Target: Small ribosomal subunit protein bS6, from Lactobacillus (possibly one domain of it): MTTKYEVTYIIKPDIDDEAKKAVVDKYDKLIADNGATMVESKDWGKRRFAYEINKYREGTYHIMTFTAEDANAVDEFGRLSRIDNQVLRSMTVKLDK
Starting binder, a nanobody, and the first template: QVQLQESGGGLVQAGGSLRLSCAASGTSIDILYGGWYRQAPGKERELVAGITLGGNTIYADSVKGRFTISRDNAKNTVYLQMNSLKPEDTAVYYCAVYVFSASDPDGFYQYWGQGTQVTVSS

The predicted pose of the binder on its target:
């Protein structure tokens, strides 16, 4: 069964554009390497938080939409993003009900 | 801290339309996921429709083609347009939203509205 996913993650705001691109490229590649097909990978820009998150008041939102036949890409993204000190938060939504 | 203002419920004849609104007040945070749920007497609360930050939508089978969820990020508002209403759509409708937790990197804050009654007469 092909399942559509949306992943939102927040990149800390105090890195330069080259470092930010490297983070995005890393996770775009990770999704593809783990058997998923990217539909869209979009920079949503730097946005303010209502609360402090890890002492930051803002961060850069990035949204990936992809399809996959299994949970491998989602699981591997979850594992790596949680130990990545450049990723403040992430959320995955499974879009099949 | 985040407060939800639900509006748009009421009494309507079968075949009619209603538009529900759920406005999140006093915050600049983006709603990661907004949803409408409903609960009829004696039944469990069920998802009606959901919308993600990226604009992807989910619908219960019973409302596909009749209901449309949308969002206005500038107003932090989630809408549910309900067309071709049927008596079985009668329920209390609840708005729910999810935002990132300030303290738990794996957690989310979830906020619920108090509910708005929708009654569809035959």
């Amino acid at each position: 069964m092909t399942t559509k996913y949306e992943v939102t993650y927040i990149i800390k705001p105090d890195i330069d554009d080259e470092a930010k691109k490297a983070v995005v490229d890393k996770y775009d590649k990770l999704i593809a390497d783990n058997g998923a097909t990217m539909v869209e990978s979009k920079d949503w820009g730097k946005r303010r938080f209502a609360y402090e998150i890890n002492k930051y008041r803002e961060g850069t939102y990035h949204i990936m939409t992809f399809t996959a036949e299994d949970a491998n890409a989602v699981d591997e993204f979850g594992r790596l993003s949680r130990i990545d000190n450049q990723v403040l938060r992430s959320m995955t939504v499974k879009l099949d009900k | 801290q985040v407060q939800l203002q639900e509006s748009g419920g009421g009494l309507v004849q079968a075949g009619g339309s209603l538009r529900l609104s759920c406005a999140a007040s006093g915050t600049s945070i983006d709603i990661l996921y907004g949803g409408w749920y409903r609960q009829a007497p004696g039944k469990e609360r069920e998802l009606v429709a959901g919308i993600t930050l990226g604009g992807n939508t989910i619908y219960a089978d019973s409302v596909k083609g009749r209901f449309t969820i949308s969002r206005d990020n500038a107003k932090n508002t989630v809408y549910l347009q309900m067309n071709s209403l049927k008596p079985e759509d009668t329920a209390v409708y609840y708005c729910a939203v999810y935002v990132f937790s300030a303290s738990d990197p794996d957690g989310f804050y979830q906020y619920w509205g108090q509910g708005t009654q929708v009654t569809v007469s035959s």
Every structure and every outcome below is computed; nothing here has been measured.

The first design makes two swaps in the template, I to D at position 29 in CDR1 and N to S at position 56 in CDR2. It ranks worse, so the template stays. In the template, I29 rests against the target's A50, while N56 hydrogen-bonds to K4 and E6 and lies against L95. D29 touches F49 and A50 and hydrogen-bonds to the backbone of A50, but S56 keeps only the bond to E6. The shorter serine probably reaches less of the target, though the two swaps came together and their shares can't be separated.

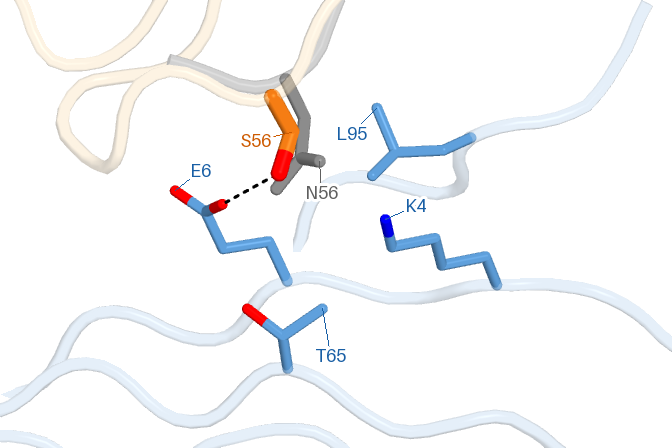
Close-up of N56S, with the old side chain in gray, the new one in orange and the target's K4, E6, T65 and L95 in blue. Each close-up shows one of several predicted models, with close polar atoms joined by dashes; the text follows the consensus of the predictions, so the two can differ.

Next come L to V at position 53 in CDR2 and F to V at position 100 in CDR3. The modelled interface deteriorates badly, and the template is kept. L53 sits among W44, Y61 and I63 of the target; F100 covers I10, R89, S90 and M91. Neither valine settles into a position the model is sure of. Both swaps remove hydrophobic bulk, which likely leaves the contacts underfilled, but this design can't say which loss matters more.

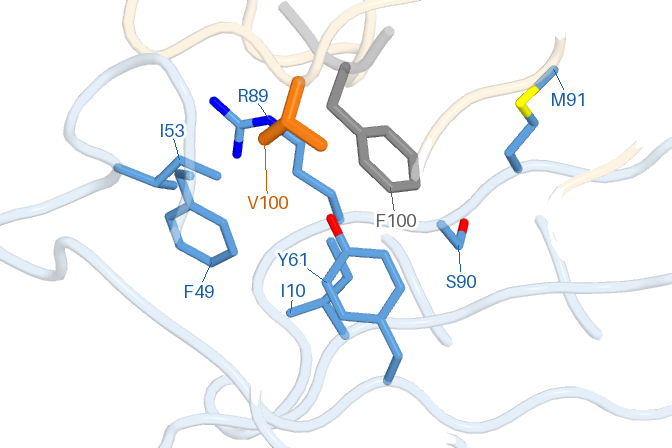
Close-up of F100V, with the target's I10, F49, I53, Y61, R89, S90 and M91.

D to P at position 30 in CDR1 is then tried alone. It ranks about level with the template, which stays in place. D30 forms a salt bridge with the target's R47; P30 has no charge to offer and instead lies against W44, R47 and Y61. Around it, S28 gains a hydrogen bond to the backbone of R48, while Y33 loses its contact with V93. Perhaps the new nonpolar contacts make up for the lost charge pairing.

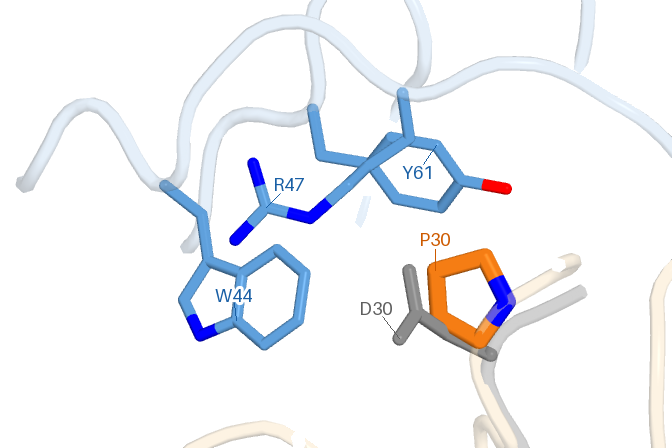
Close-up of D30P, with the target's W44, R47 and Y61.

In CDR3, P to Q at position 105 is expected to leave affinity about where it was, and the template doesn't change. P105 is only marginally in touch with the target, near R89. The longer, polar Q105 makes a hydrogen bond to the backbone of R82. One added bond at the margin, it seems, counts for little in the prediction.

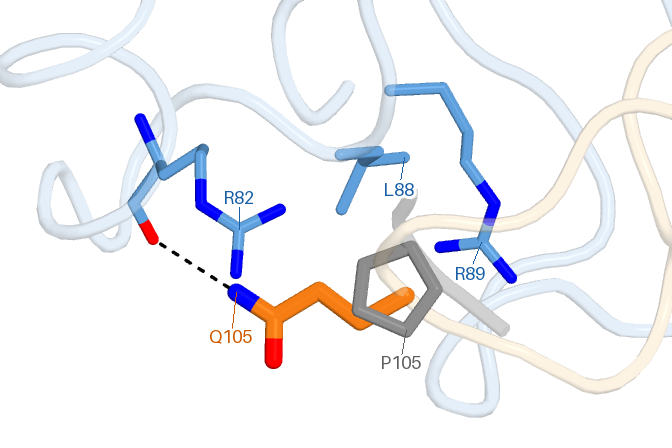
Close-up of P105Q, with the target's R82, L88 and R89.

Position 53 returns, this time as L to Y. This design ranks worse and is set aside. On paper Y53 loses nothing: it still meets W44, Y61 and I63, and it adds both packing and a hydrogen bond to R47. The contact list therefore doesn't explain the drop. One possibility is that tyrosine is too large or too polar for a place that leucine fills well.

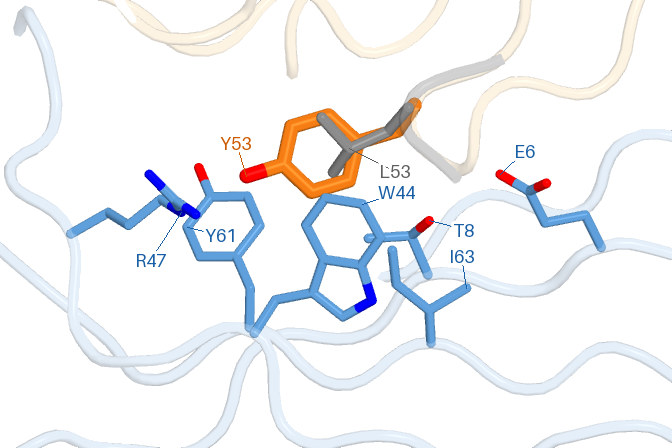
Close-up of L53Y, with the target's E6, T8, W44, R47, Y61 and I63.

The swap of T to S at position 27, at the start of CDR1, makes no real difference to the ranking, and the template carries on. T27 has only a marginal contact with the target's A50, and S27 has no lasting one. With so little interface at this position, losing a methyl group would be expected to matter little.

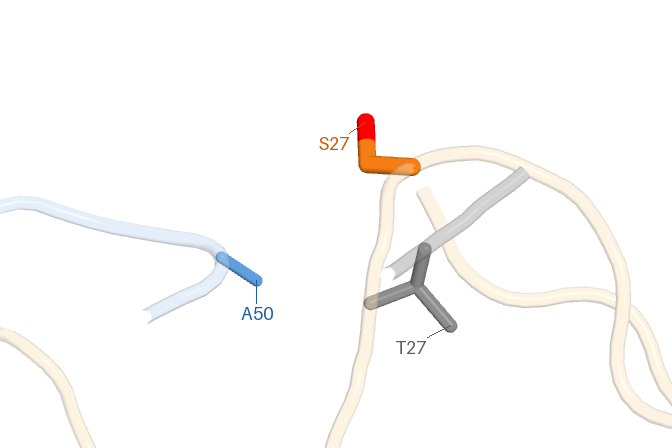
Close-up of T27S, with the target's A50.

T to R at position 52 in CDR2 is expected to reduce affinity severely, so the template stands. T52 is small and well placed: it hydrogen-bonds to E6 and lies against E6 and V93. An arginine could in principle pair with the negative charge of E6, yet the model finds no dependable position for R52. Its much greater size is the likely problem.

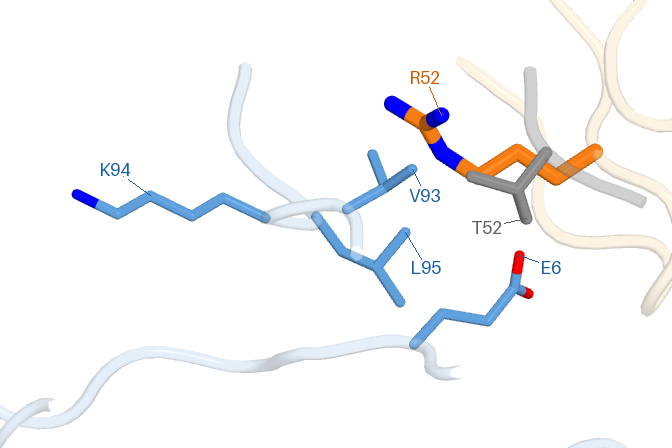
Close-up of T52R, with the target's E6, V93, K94 and L95.

Two positions along, G becomes A at position 54. The predicted ranking hardly moves, and the template is unchanged. The backbone hydrogen bond from this residue to E6 survives, and the added methyl group of A54 touches E6 and I63. Elsewhere, D106 gives up its contact with R82. The small gain and the small loss may simply cancel.

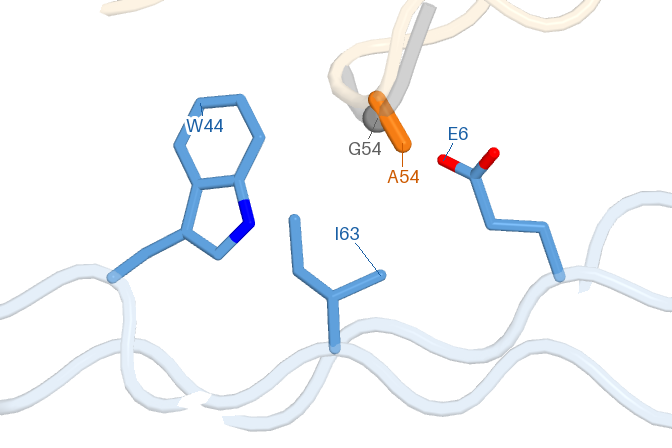
Close-up of G54A, with the target's E6, W44 and I63.

Position 100 is tested again, now as F to Y. The design ranks worse, and the template remains. Y100 keeps I10, R89 and S90, adds Y61 and gains a backbone hydrogen bond to Y51, but it no longer packs against M91. The two side chains are alike in shape, so the added hydroxyl, which is polar, is a plausible reason for the poorer fit in a largely nonpolar setting.

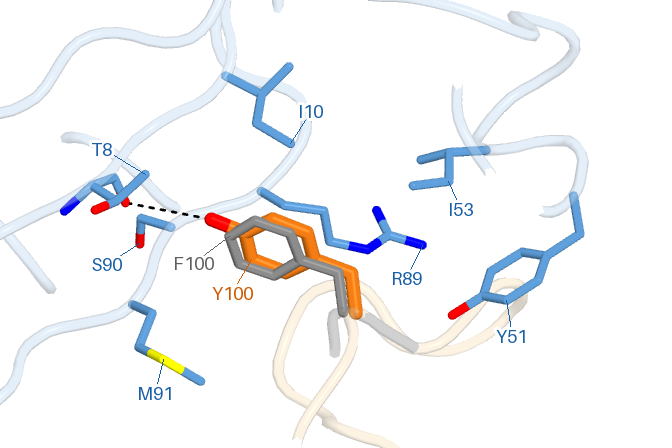
Close-up of F100Y, with the target's T8, I10, Y51, I53, R89, S90 and M91.

Two neighbors in CDR1 change together: I to L at position 29 and D to P at position 30. The modelled interface improves, and this design becomes the template. I29 touched only A50, whereas L29 reaches F49, Y51 and I53. P30 again gives up the salt bridge with R47 and lies against W44 and Y61. S28 now hydrogen-bonds to the backbone of A50, and L53 gains a backbone hydrogen bond to E6. Since D30P alone ranked level, the leucine, or its pairing with the proline, probably accounts for the gain; I29L was not tried alone.

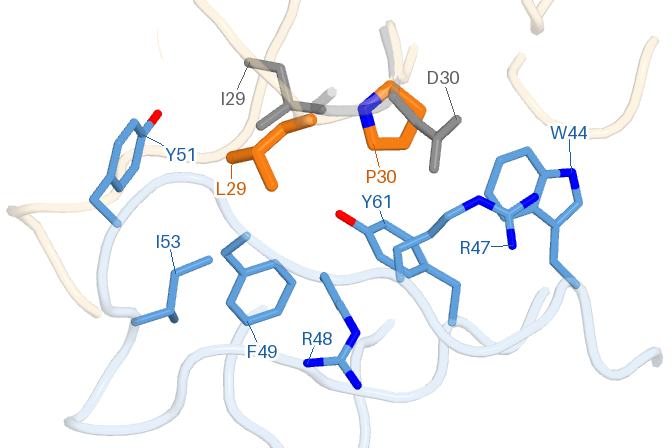
Close-up of I29L and D30P, with the target's W44, R47, R48, F49, Y51, I53 and Y61.

On this new template, G to Y at position 55 in CDR2 brings no clear change in rank, and it is not carried forward. G55 is at the edge of contact with E6, and Y55, for all its extra size, does no more. S28 loses its packing against A50. The large ring apparently finds nothing on the target to rest on.

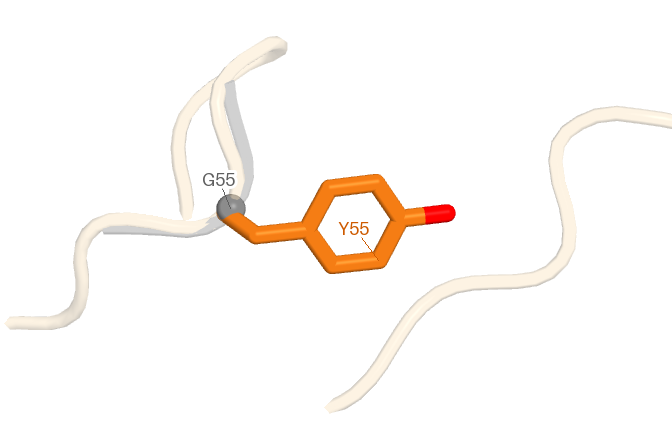
Close-up of G55Y, where no target residue is close enough to be drawn.

F to E at position 100 ranks far worse, and the template holds. In this template F100 lies against T8, I10, Y61, R89, S90 and M91. E100 keeps only the packing on R89 and adds a hydrogen bond to Y61. S28 also loses its contacts with A50, and A102 its backbone bond to R89. Having a positive residue nearby doesn't rescue the glutamate; a charged side chain is probably a poor substitute for an aromatic ring among I10, Y61 and M91.

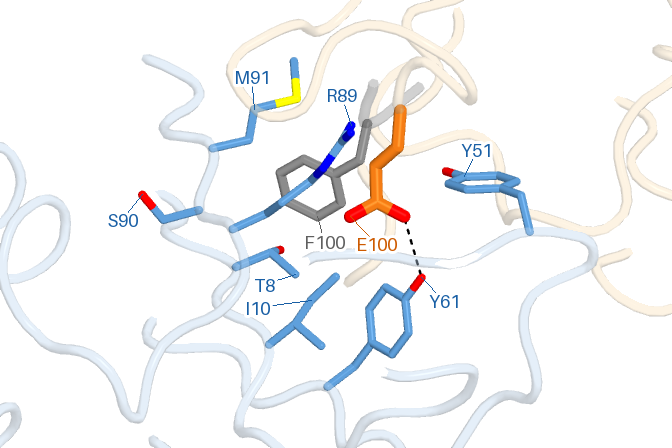
Close-up of F100E, with the target's T8, I10, Y51, Y61, R89, S90 and M91.

The swap of Y to H at position 59, late in CDR2, leaves the design ranked about the same, and the template is retained. Neither Y59 nor H59 has a lasting contact with the target. The one recorded shift is at L29, which no longer packs on Y51. A residue that faces no part of the target would be expected to have little direct say.

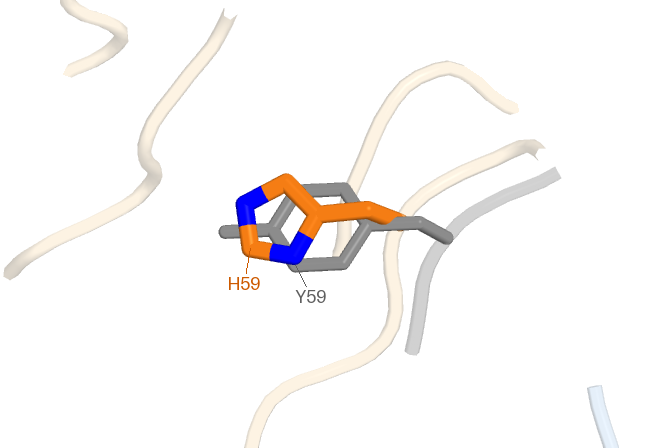
Close-up of Y59H, where no target residue is close enough to be drawn.

In CDR3, F to Y at position 108 is expected to enhance affinity, and the design becomes the template. The contacts give no reason for it: F108 packs on M91, and so does Y108, with nothing else gained or lost. Tyrosine keeps the aromatic ring and adds a polar hydroxyl, which may suit a less buried spot, but that is a guess.

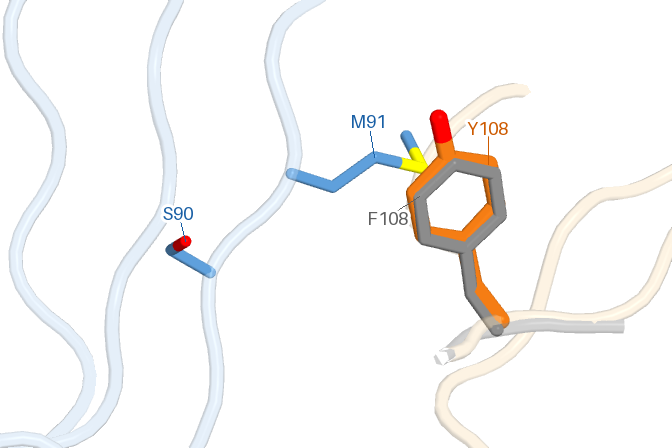
Close-up of F108Y, with the target's S90 and M91.

I to E at position 58 in CDR2 ranks better and is carried forward as the template. I58 rested on L95. E58 keeps that contact, adds K97 and hydrogen-bonds to the backbone of D96 and K97. There are costs: its negative charge sits close to that of D96, and N56 loses its hydrogen bond to K4. Attraction between the glutamate and the positively charged K97 is the likeliest source of the gain.

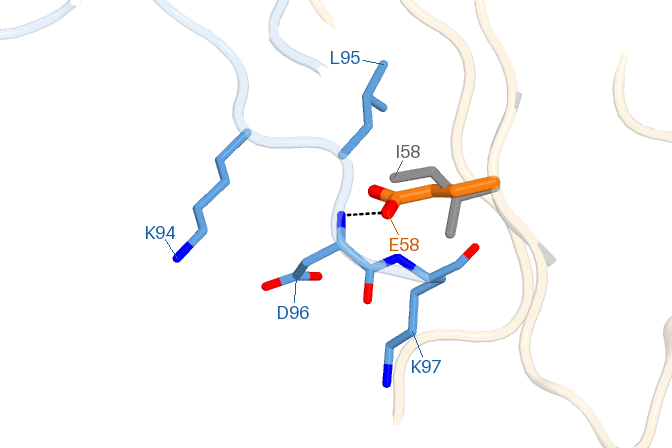
Close-up of I58E, with the target's K94, L95, D96 and K97.

Y to K at position 33 in CDR1 is paired with S to R at position 101 in CDR3. The modelled interface deteriorates sharply, and the template stays. The direct contacts survive: K33 still packs on V93, and R101 keeps the backbone hydrogen bond to R89. Around them, T52 and E58 lose L95, and N56 trades its bond to T65 for one to K4. Two added positive charges near a target surface rich in lysine and arginine may repel it, though neither swap was isolated.

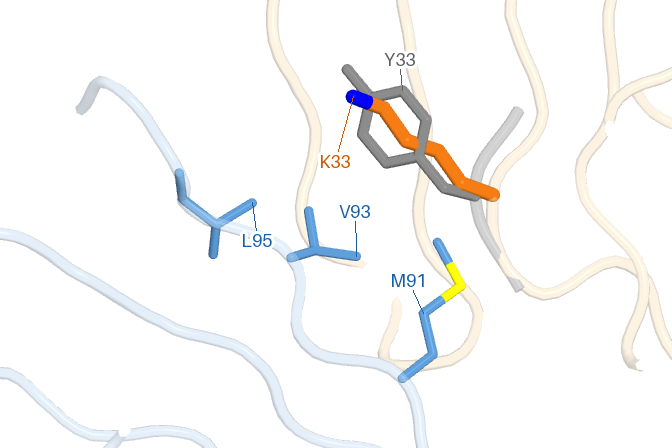
Close-up of Y33K, with the target's M91, V93 and L95.

The best design is therefore the one with I29L, D30P, F108Y and I58E, which ranks far better than the starting binder: QVQLQESGGGLVQAGGSLRLSCAASGTSLPILYGGWYRQAPGKERELVAGITLGGNTEYADSVKGRFTISRDNAKNTVYLQMNSLKPEDTAVYYCAVYVFSASDPDGYYQYWGQGTQVTVSS

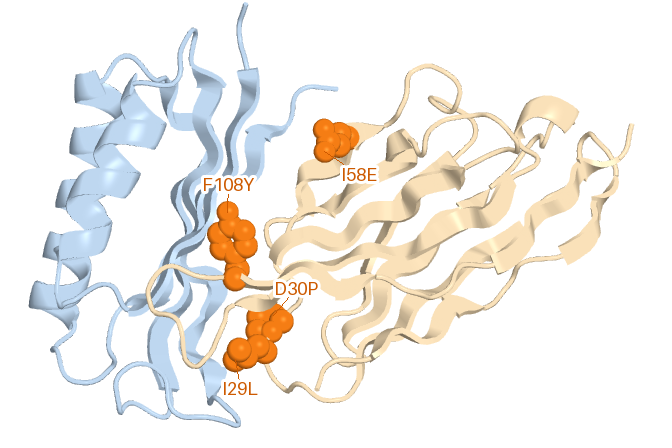
The whole final complex, with the target in pale blue, the binder in pale orange and the side chains that differ from the start as orange spheres.

For this target, the predictions favor a nonpolar core held by two binder positions. Position 100 wants phenylalanine, set among I10, Y61 and M91: tyrosine ranks worse there and glutamate far worse. Position 53 wants leucine against W44, Y61 and I63, since tyrosine ranks worse. Valine at both positions together is far worse. Beside them, position 52 wants a small side chain that can hydrogen-bond to E6, as threonine does, and not arginine. Asparagine at 56 looks worth keeping, but serine was tried there only alongside I29D.

Around this core, leucine at 29 with proline at 30 is favored near F49, W44 and Y61, and an aromatic residue at 108, tyrosine over phenylalanine, against M91. Glutamate at 58 suits the lysine at K97. Negative charge isn't helpful everywhere, as F100E shows, and added positive charge is a risk: T52R and the paired Y33K and S101R all rank far worse. Positions 27, 55, 59 and 105 tolerate the swaps tried, as does 54, whose backbone bond to E6 survives the change to alanine.